The starting design was a 90-residue helical minibinder with a long, proline-rich loop, set against an immunity protein 35 domain-containing protein from Hyphomicrobiales. The structures and binding effects described here, however plausible, are only predictions.

Target sequence: MDVHNAAEAETIFRTKFLSTLKHDFVVLETQEHDFGWVFLYTTRRYVETKDPSTLVPGSGPVVVLRNGDVVPLTTSAPPDMAIAAFEADWRKAQGR

Starting design: MKEKELEKEIKEALEAWKNGEITSEEFHKRIKKIIRKYGVEAVIKAYEKVAAEYVKKHGAPNLPPPPQNPDMTIKEYIKFIYEEVKKENQ

Here is the predicted structure of the unmutated complex.
Amino acid sequence: MDVHNAAEAETIFRTKFLSTLKHDFVVLETQEHDFGWVFLYTTRRYVETKDPSTLVPGSGPVVVLRNGDVVPLTTSAPPDMAIAAFEADWRKAQGR
Amino acid sequence: MKEKELEKEIKEALEAWKNGEITSEEFHKRIKKIIRKYGVEAVIKAYEKVAAEYVKKHGAPNLPPPPQNPDMTIKEYIKFIYEEVKKENQ
């Protein structure tokens, strides 16, 4: 199924990825790329309270591809580096 | 003074990860050493304080993850590492 915009991508992100986690997460940032959309997220409790005890450190970036596939990115590196590495791999797979 | 030294060690490890100088695995190893030096309860308290400052400074709540279970709070993560430290000392 083709994904046409950030709102459709976010619905997929929420229903296919966030729904599998035990904490209540909200989207902080959405980035559009040639390959699709990157979501950054954190707990609702942290957004509302700024209480560091509510942070979940492993909240790495997640990609929703334009074909609807959901790809959690590596958390070994900080998010900007993980996104850059994913984009490079994606472009290579496109034959470019 | 020991509290300030502890916070400095944690902050340095977080900044090293943020800058791409160490991986989350290397960060995890540094946290193990810090727990051995200062004790688990002190590290939980210090890490939460430093993490709040880190998130404010960088504008993003992304911190180095636990290796296998990303759905952990800071307290859960530090206690998980402490259990690893106990097993390694047997």

The binder's first two helices placed Trp17 and Ser24 on the target loop running from Ser76 to Pro78. Its third helix laid Glu48, Ala52 and Val55 against target Tyr46, Pro52 and Ser53. The long loop crossed target Leu28, Pro57 and Thr75 before reaching Lys22 and His23, and binder Ile74, in the fourth helix, rested on target Leu55 and Pro57.

The first candidate, P65S, was predicted to be beneficial. In the long loop, proline had only leaned on target Thr75, whereas serine hydrogen-bonded to it and packed against target Pro57. Binder Ser24 also gained a bond to the Thr75 backbone. Serine brings a hydroxyl and a backbone NH, both absent from proline, which probably suited this polar spot. This became the working design.

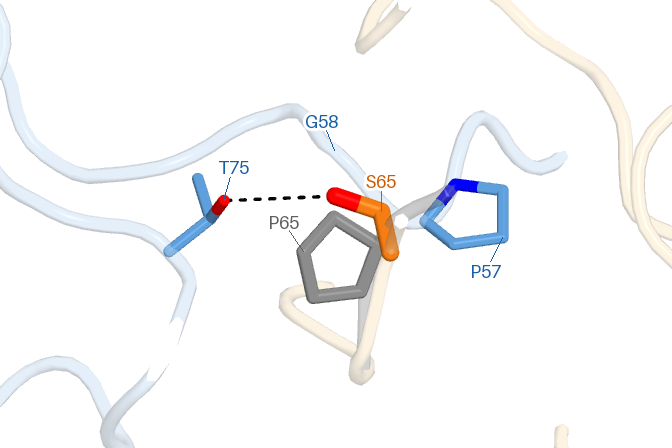
P65S beside target Pro57, Gly58 and Thr75, with the old side chain gray, the new one orange and target residues blue. Only one of the repeated predictions is pictured each time, with dashes for its possible hydrogen bonds; the text goes by what most predictions agree on, which may be fewer bonds.

With P67I, predicted recognition of the target was greatly improved over the working design. Neither side chain made more than glancing contact, so the gain seems to have come through the surrounding loop. Binder Leu63 moved its backbone hydrogen bond from target Pro57 to Gly58 and packed on Leu55, while the backbone of binder Ser65 bonded to target Thr75. Removing the proline ring may have let the loop settle more favorably. The mutation was kept.

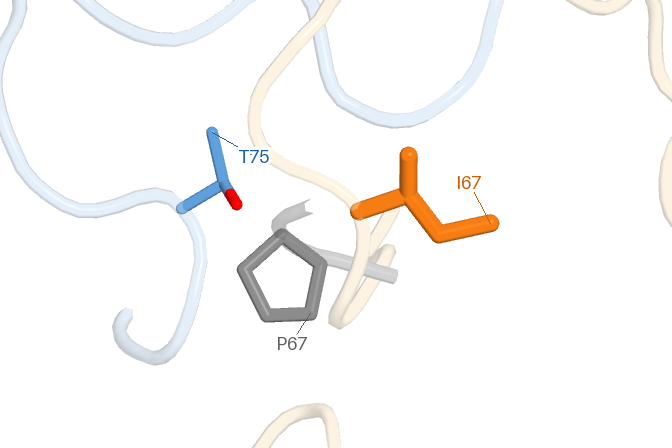
P67I near target Thr75.

The computed effect of S24Q+V55T+I74T on binding was a large reduction. Binder Ser24 had gripped the backbone of target Thr75 and Ser76; the longer glutamine still bonded to Ser76 but lost those backbone bonds. Binder Thr74 lost isoleucine's backbone bond to target Leu55, although binder Thr55 kept its packing on Tyr46 and added Leu55. The lost bonds were plausible causes, but no single mutation could be blamed.

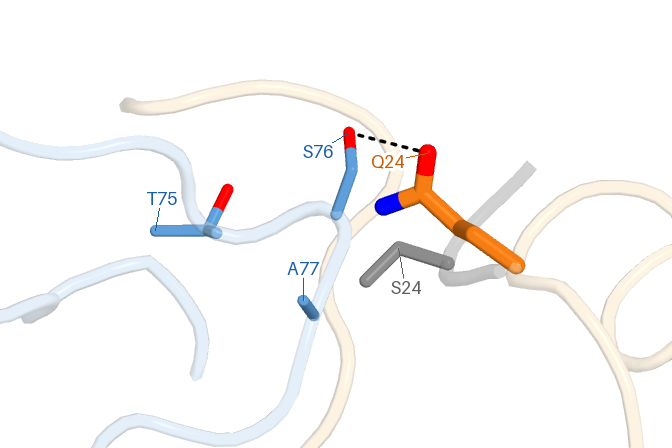
S24Q beside target Thr75, Ser76 and Ala77.

M1S+A60P+F80W received a favorable prediction. Binder positions 1 and 80 had no lasting target contact before or after. In the long loop, Pro60 packed against target Leu28, Thr42 and Tyr46, where alanine had made no stable contact, displacing binder Pro61 from the latter two. Binder Ile67 and Gln68 also gained contacts with target Thr75. A rigid ring on that largely nonpolar patch was the likeliest explanation, though it was not tested alone. All three mutations entered the working design.

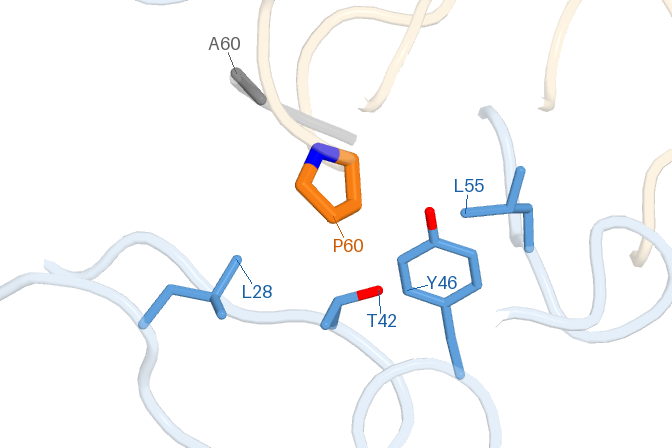
A60P with target Leu28, Thr42, Tyr46 and Leu55, the old binder laid onto the new pose.

In the N19R candidate, modelled recognition was about equal to that of the working design. Asparagine and arginine alike only grazed target Met81 from the first helix, apparently leaving the new charge nothing to pair with. It was not adopted.

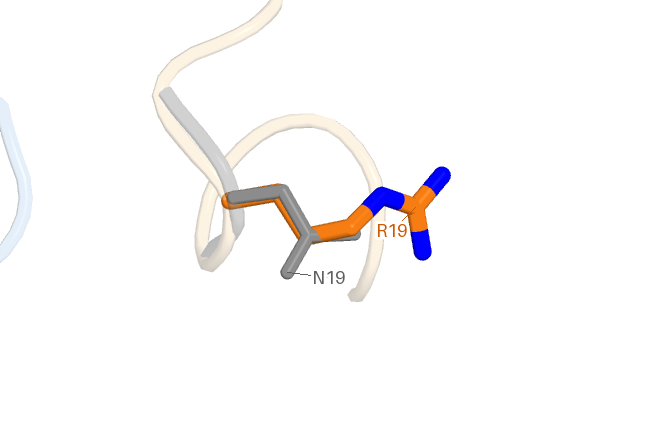
N19R, with no target residue close enough to be drawn.

The predicted effect of E48L+Q68P+D71N was neutral, and the working design stayed. Binder Leu48 covered target Pro52 and Ser53 as glutamate had. Binder Pro68 gave up glutamine's bonds to target Leu73 and Thr75, while binder Asn71 kept bonds to target Lys22 and His23 but lost aspartate's packing. Either the lost contacts mattered little or the mutations offset one another.

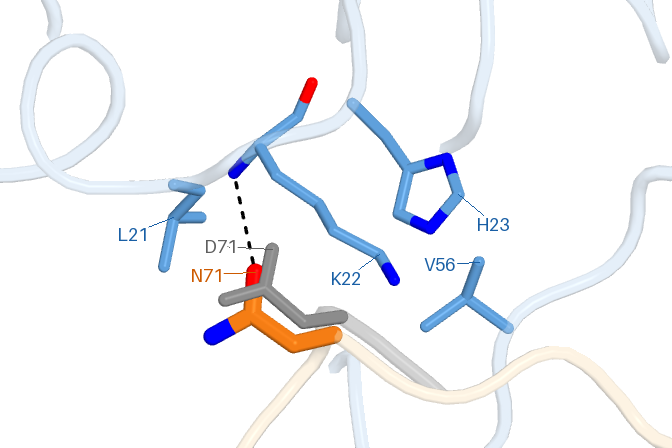
D71N among target Leu21, Lys22, His23 and Val56.

T23S was predicted to be inconsequential and was left out. Just ahead of the binder's second helix, both residues merely brushed target Ser76, so threonine's methyl group probably contributed little. The salt bridge from binder Glu76 to target Lys22 disappeared without an evident cost.

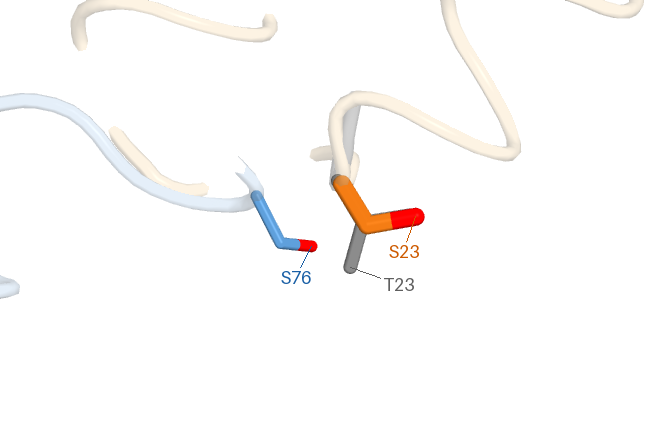
T23S near target Ser76.

With E48D, computed recognition was poorer than in the working design. Glutamate had packed on target Pro52 and Ser53, which aspartate, one methylene shorter, scarcely reached. Binder Val55 and Pro60 also lost some packing. Since the charge was unchanged and leucine had been tolerated in combination, this position appeared to need reach more than acidity.

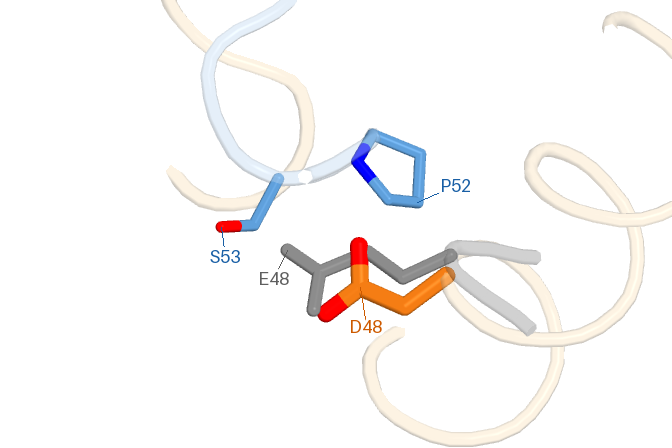
E48D facing target Pro52 and Ser53.

The effect of T73M on predicted binding was negligible. At the end of the binder's long loop, methionine packed on target His23 and Thr54, where threonine had only skimmed the surface. However, binder Glu48, Val55 and Pro60 each lost packing as Pro61 gained some. Contacts seemed to have been redistributed, and the mutation was not kept.

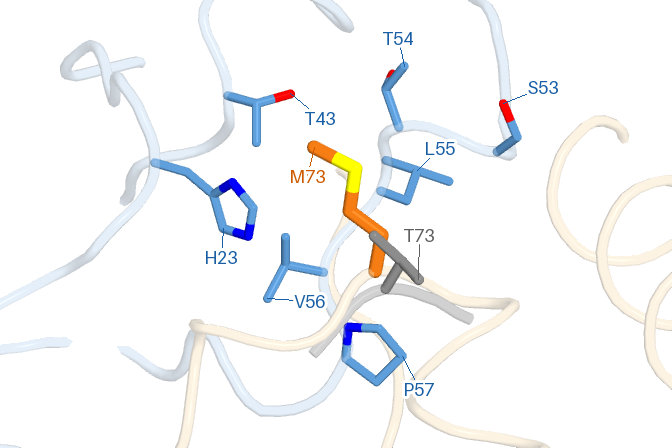
T73M among target His23, Thr54, Leu55, Val56 and Pro57.

The prediction for E48W+P70H+T73Y was strongly detrimental. The candidate could not be placed on the target with confidence, so its contacts could not be read. Binder Pro70 had nestled among target Leu21, Phe25, Tyr41 and Ser59. Larger aromatic side chains there and at the other two positions may have crowded the interface.

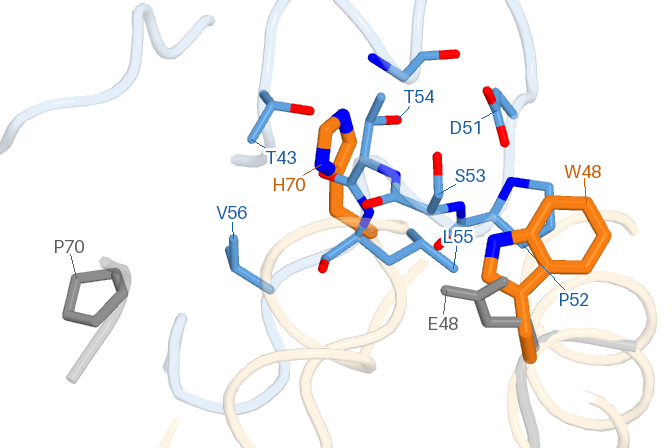
P70H and E48W with target Tyr46, Pro52, Ser53 and Val56, the variant laid onto the earlier design's pose.

In the P60G+L63F+S65P candidate, modelled recognition was far poorer. Binder Gly60 lost all of proline's packing, and restoring Pro65 removed the backbone bond to target Thr75. Binder Phe63 still covered target Leu55 and Pro57, as leucine had. The loss was consistent with undoing features of two earlier gains, though their shares could not be separated.

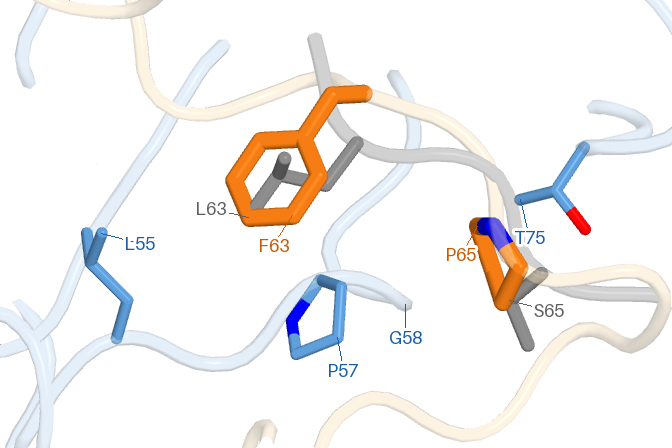
S65P and L63F beside target Leu55, Pro57, Gly58 and Thr75.

The computed effect of P61A was neutral, so proline stayed. Alanine gave up firm packing on target Leu28 and only lightly touched the surrounding residues. Binder Pro60 also lay on Leu28, which may have made the second ring dispensable.

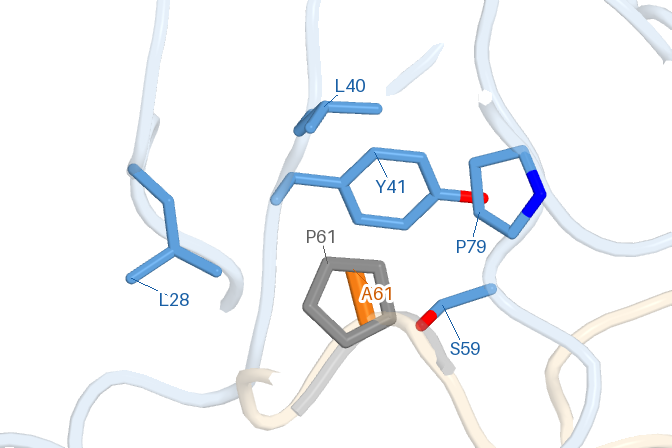
P61A near target Leu28, Leu40, Tyr41, Ser59 and Pro79.

K18R+M72R+E76Q was predicted to be very harmful. The binder adopted a different pose: its Gln76, replacing the salt-bridge partner of target Lys22, lay against target Ala85, Phe86 and Asp89. Binder Arg18 bonded to target Ser76, while binder Arg72 lost methionine's faint contact with target Leu55 to Pro57. Charge near that nonpolar stretch may have disfavored the original pose, but this was not isolated.

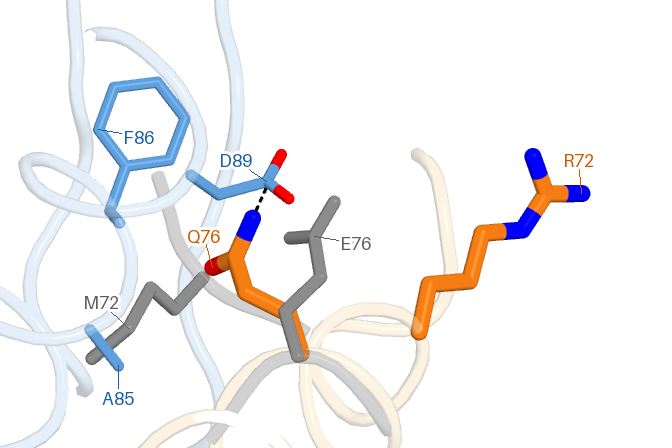
E76Q and M72R with target Ala85, Phe86 and Asp89, the old binder laid onto the new pose.

With P60G+D71F+I74V, predicted recognition fell far below the working design. Binder Phe71 found nonpolar partners in target Phe17, Leu21 and Val56 but lost aspartate's bonds to Lys22. Binder Gly60 again had no lasting contact, and Val74 let go of target Leu55. The pose shifted, and binder Trp17 lost its hold on target Ser76 to Pro78. The new aromatic packing apparently could not compensate.

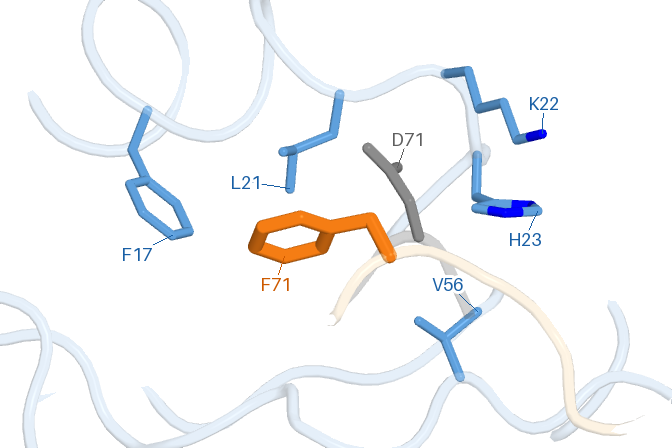
D71F among target Phe17, Leu21, Lys22, His23 and Val56.

The modelled effect of N69D+D71N+E76D on binding was neutral, and none was retained. Binder Asp69 lost asparagine's backbone bond to target Gly58, and the shortened Asp76 no longer reached target Lys22. Binder Asn71 kept most of aspartate's contacts with target Leu21 to His23, suggesting again that this position did not need a charge.

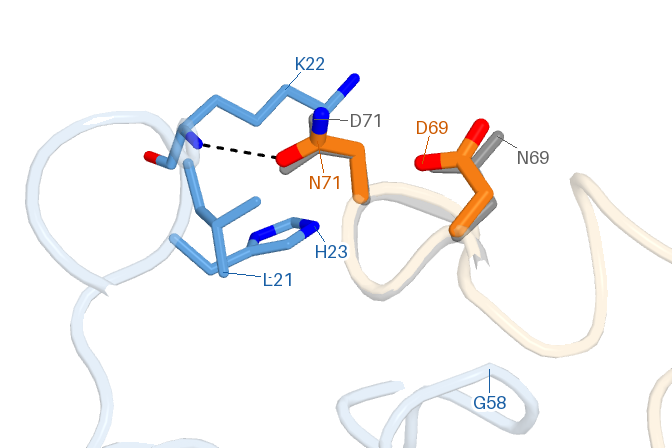
D71N and N69D beside target Leu21, Lys22, His23 and Gly58.

P61L was predicted to be detrimental. Leucine kept the packing on target Leu28 and added Leu40, but binder Pro60 lost target Thr42. As alanine had been tolerated, extra bulk nudging the neighboring residue seemed a likelier cause than loss of the ring.

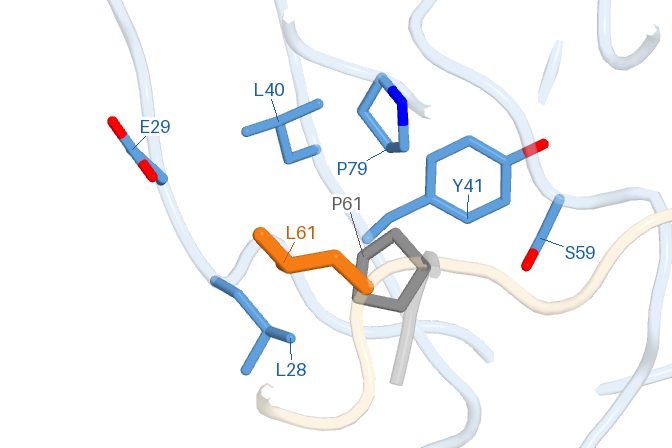
P61L among target Leu28, Leu40, Tyr41, Ser59 and Pro79.

In the T23Q+P61L+E76W candidate, computed recognition was much poorer and the pose shifted. Binder Leu61 moved off target Leu28 onto Ser59, and binder Glu48, Val55 and Pro60 lost packing. Binder Gln23 only brushed the target, and Trp76 replaced the salt bridge with no stable contact. P61L probably contributed, but alone it had been predicted to cost less.

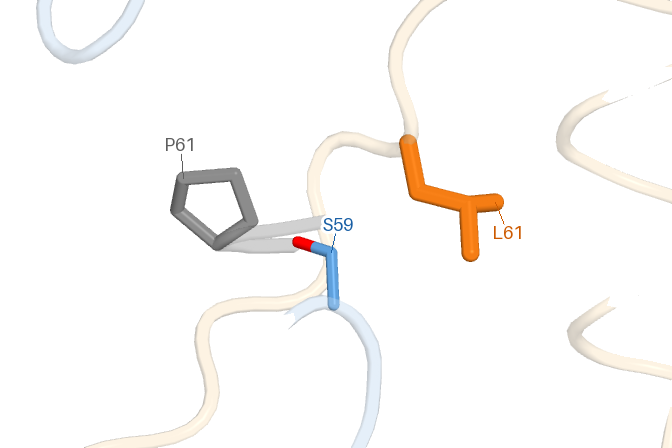
P61L near target Ser59, the old binder laid onto the new pose.

The predicted effect of K18M+S24N+E48F was a large reduction in binding. Binder Met18 remained peripheral, like lysine, and Phe48 still packed on target Pro52 and Ser53. Binder Asn24 stayed against target Ser76 but lost all of serine's hydrogen bonds. This echoed the S24Q combination and suggested a site too tight for an amide, although neither substitution was tested alone.

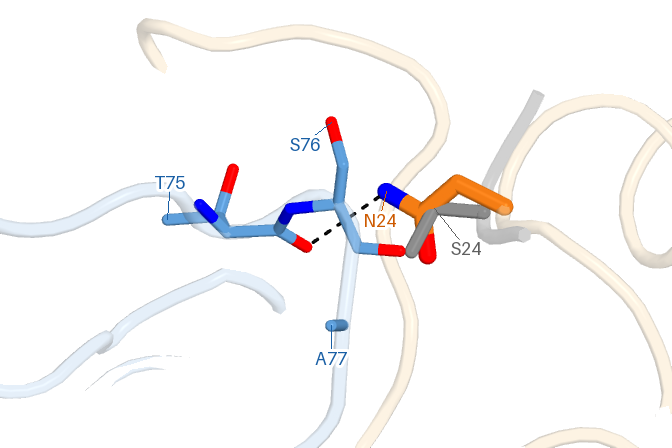
S24N beside target Thr75, Ser76 and Ala77.

K18V+E48V+Y77L drew a strongly unfavorable prediction. Local contacts explained little: binder Val18 remained marginal, Val48 still met target Pro52 and Ser53, and Leu77 packed on target Pro57 as tyrosine had. Elsewhere, binder Trp17, Ser65 and Ile67 lost hydrogen bonds to target Ser76 or Thr75. Valine is a poor helix former, so two new ones may have unsettled the binder's helices.

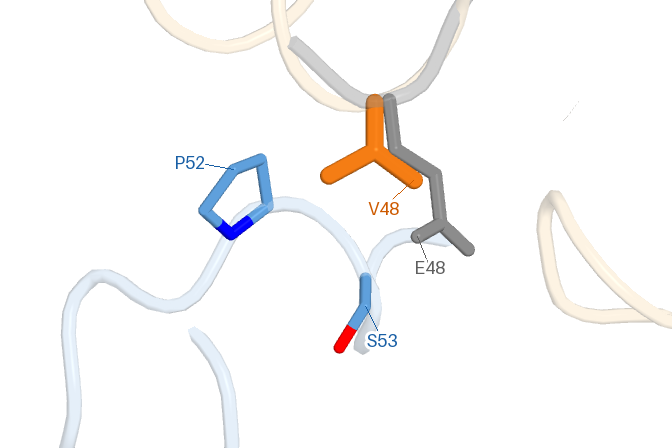
E48V facing target Pro52 and Ser53.

The best design overall carried M1S+A60P+P65S+P67I+F80W. It was predicted to bind far better than the start, with a confidently modelled interface.

Final design: SKEKELEKEIKEALEAWKNGEITSEEFHKRIKKIIRKYGVEAVIKAYEKVAAEYVKKHGPPNLPSPIQNPDMTIKEYIKWIYEEVKKENQ

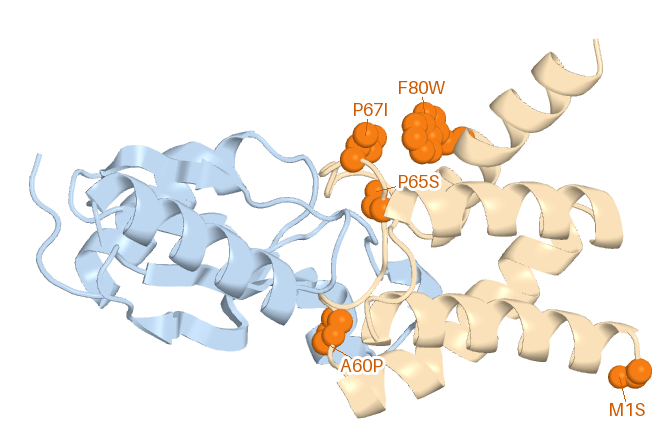
The final complex, with the target pale blue, the binder pale orange and side chains that differ from the start as orange spheres.

Taken together, the predictions favored a binder that hydrogen-bonded to target Thr75 and Ser76, using Trp17, a small Ser24 and a loop freed of proline at positions 65 and 67. They favored nonpolar cover of target Leu55 and Pro57 by binder Leu63, Ile74 and Tyr77, and of target Leu28, Thr42 and Tyr46 by binder Pro60. Binder position 48 appeared to need enough length to reach target Pro52 and Ser53, and position 71 a small polar side chain, charged or not, for target Lys22 and His23. Binder Pro70 was best left in its pocket, while the salt bridge from Glu76 seemed optional.

The clearest things to avoid were aspartate at binder position 48 and leucine at 61, each predicted to weaken binding on its own. Amides at 24, glycine at 60, smaller residues at 74 and aromatics at 70 or 71 were also disfavored, though only as parts of combinations.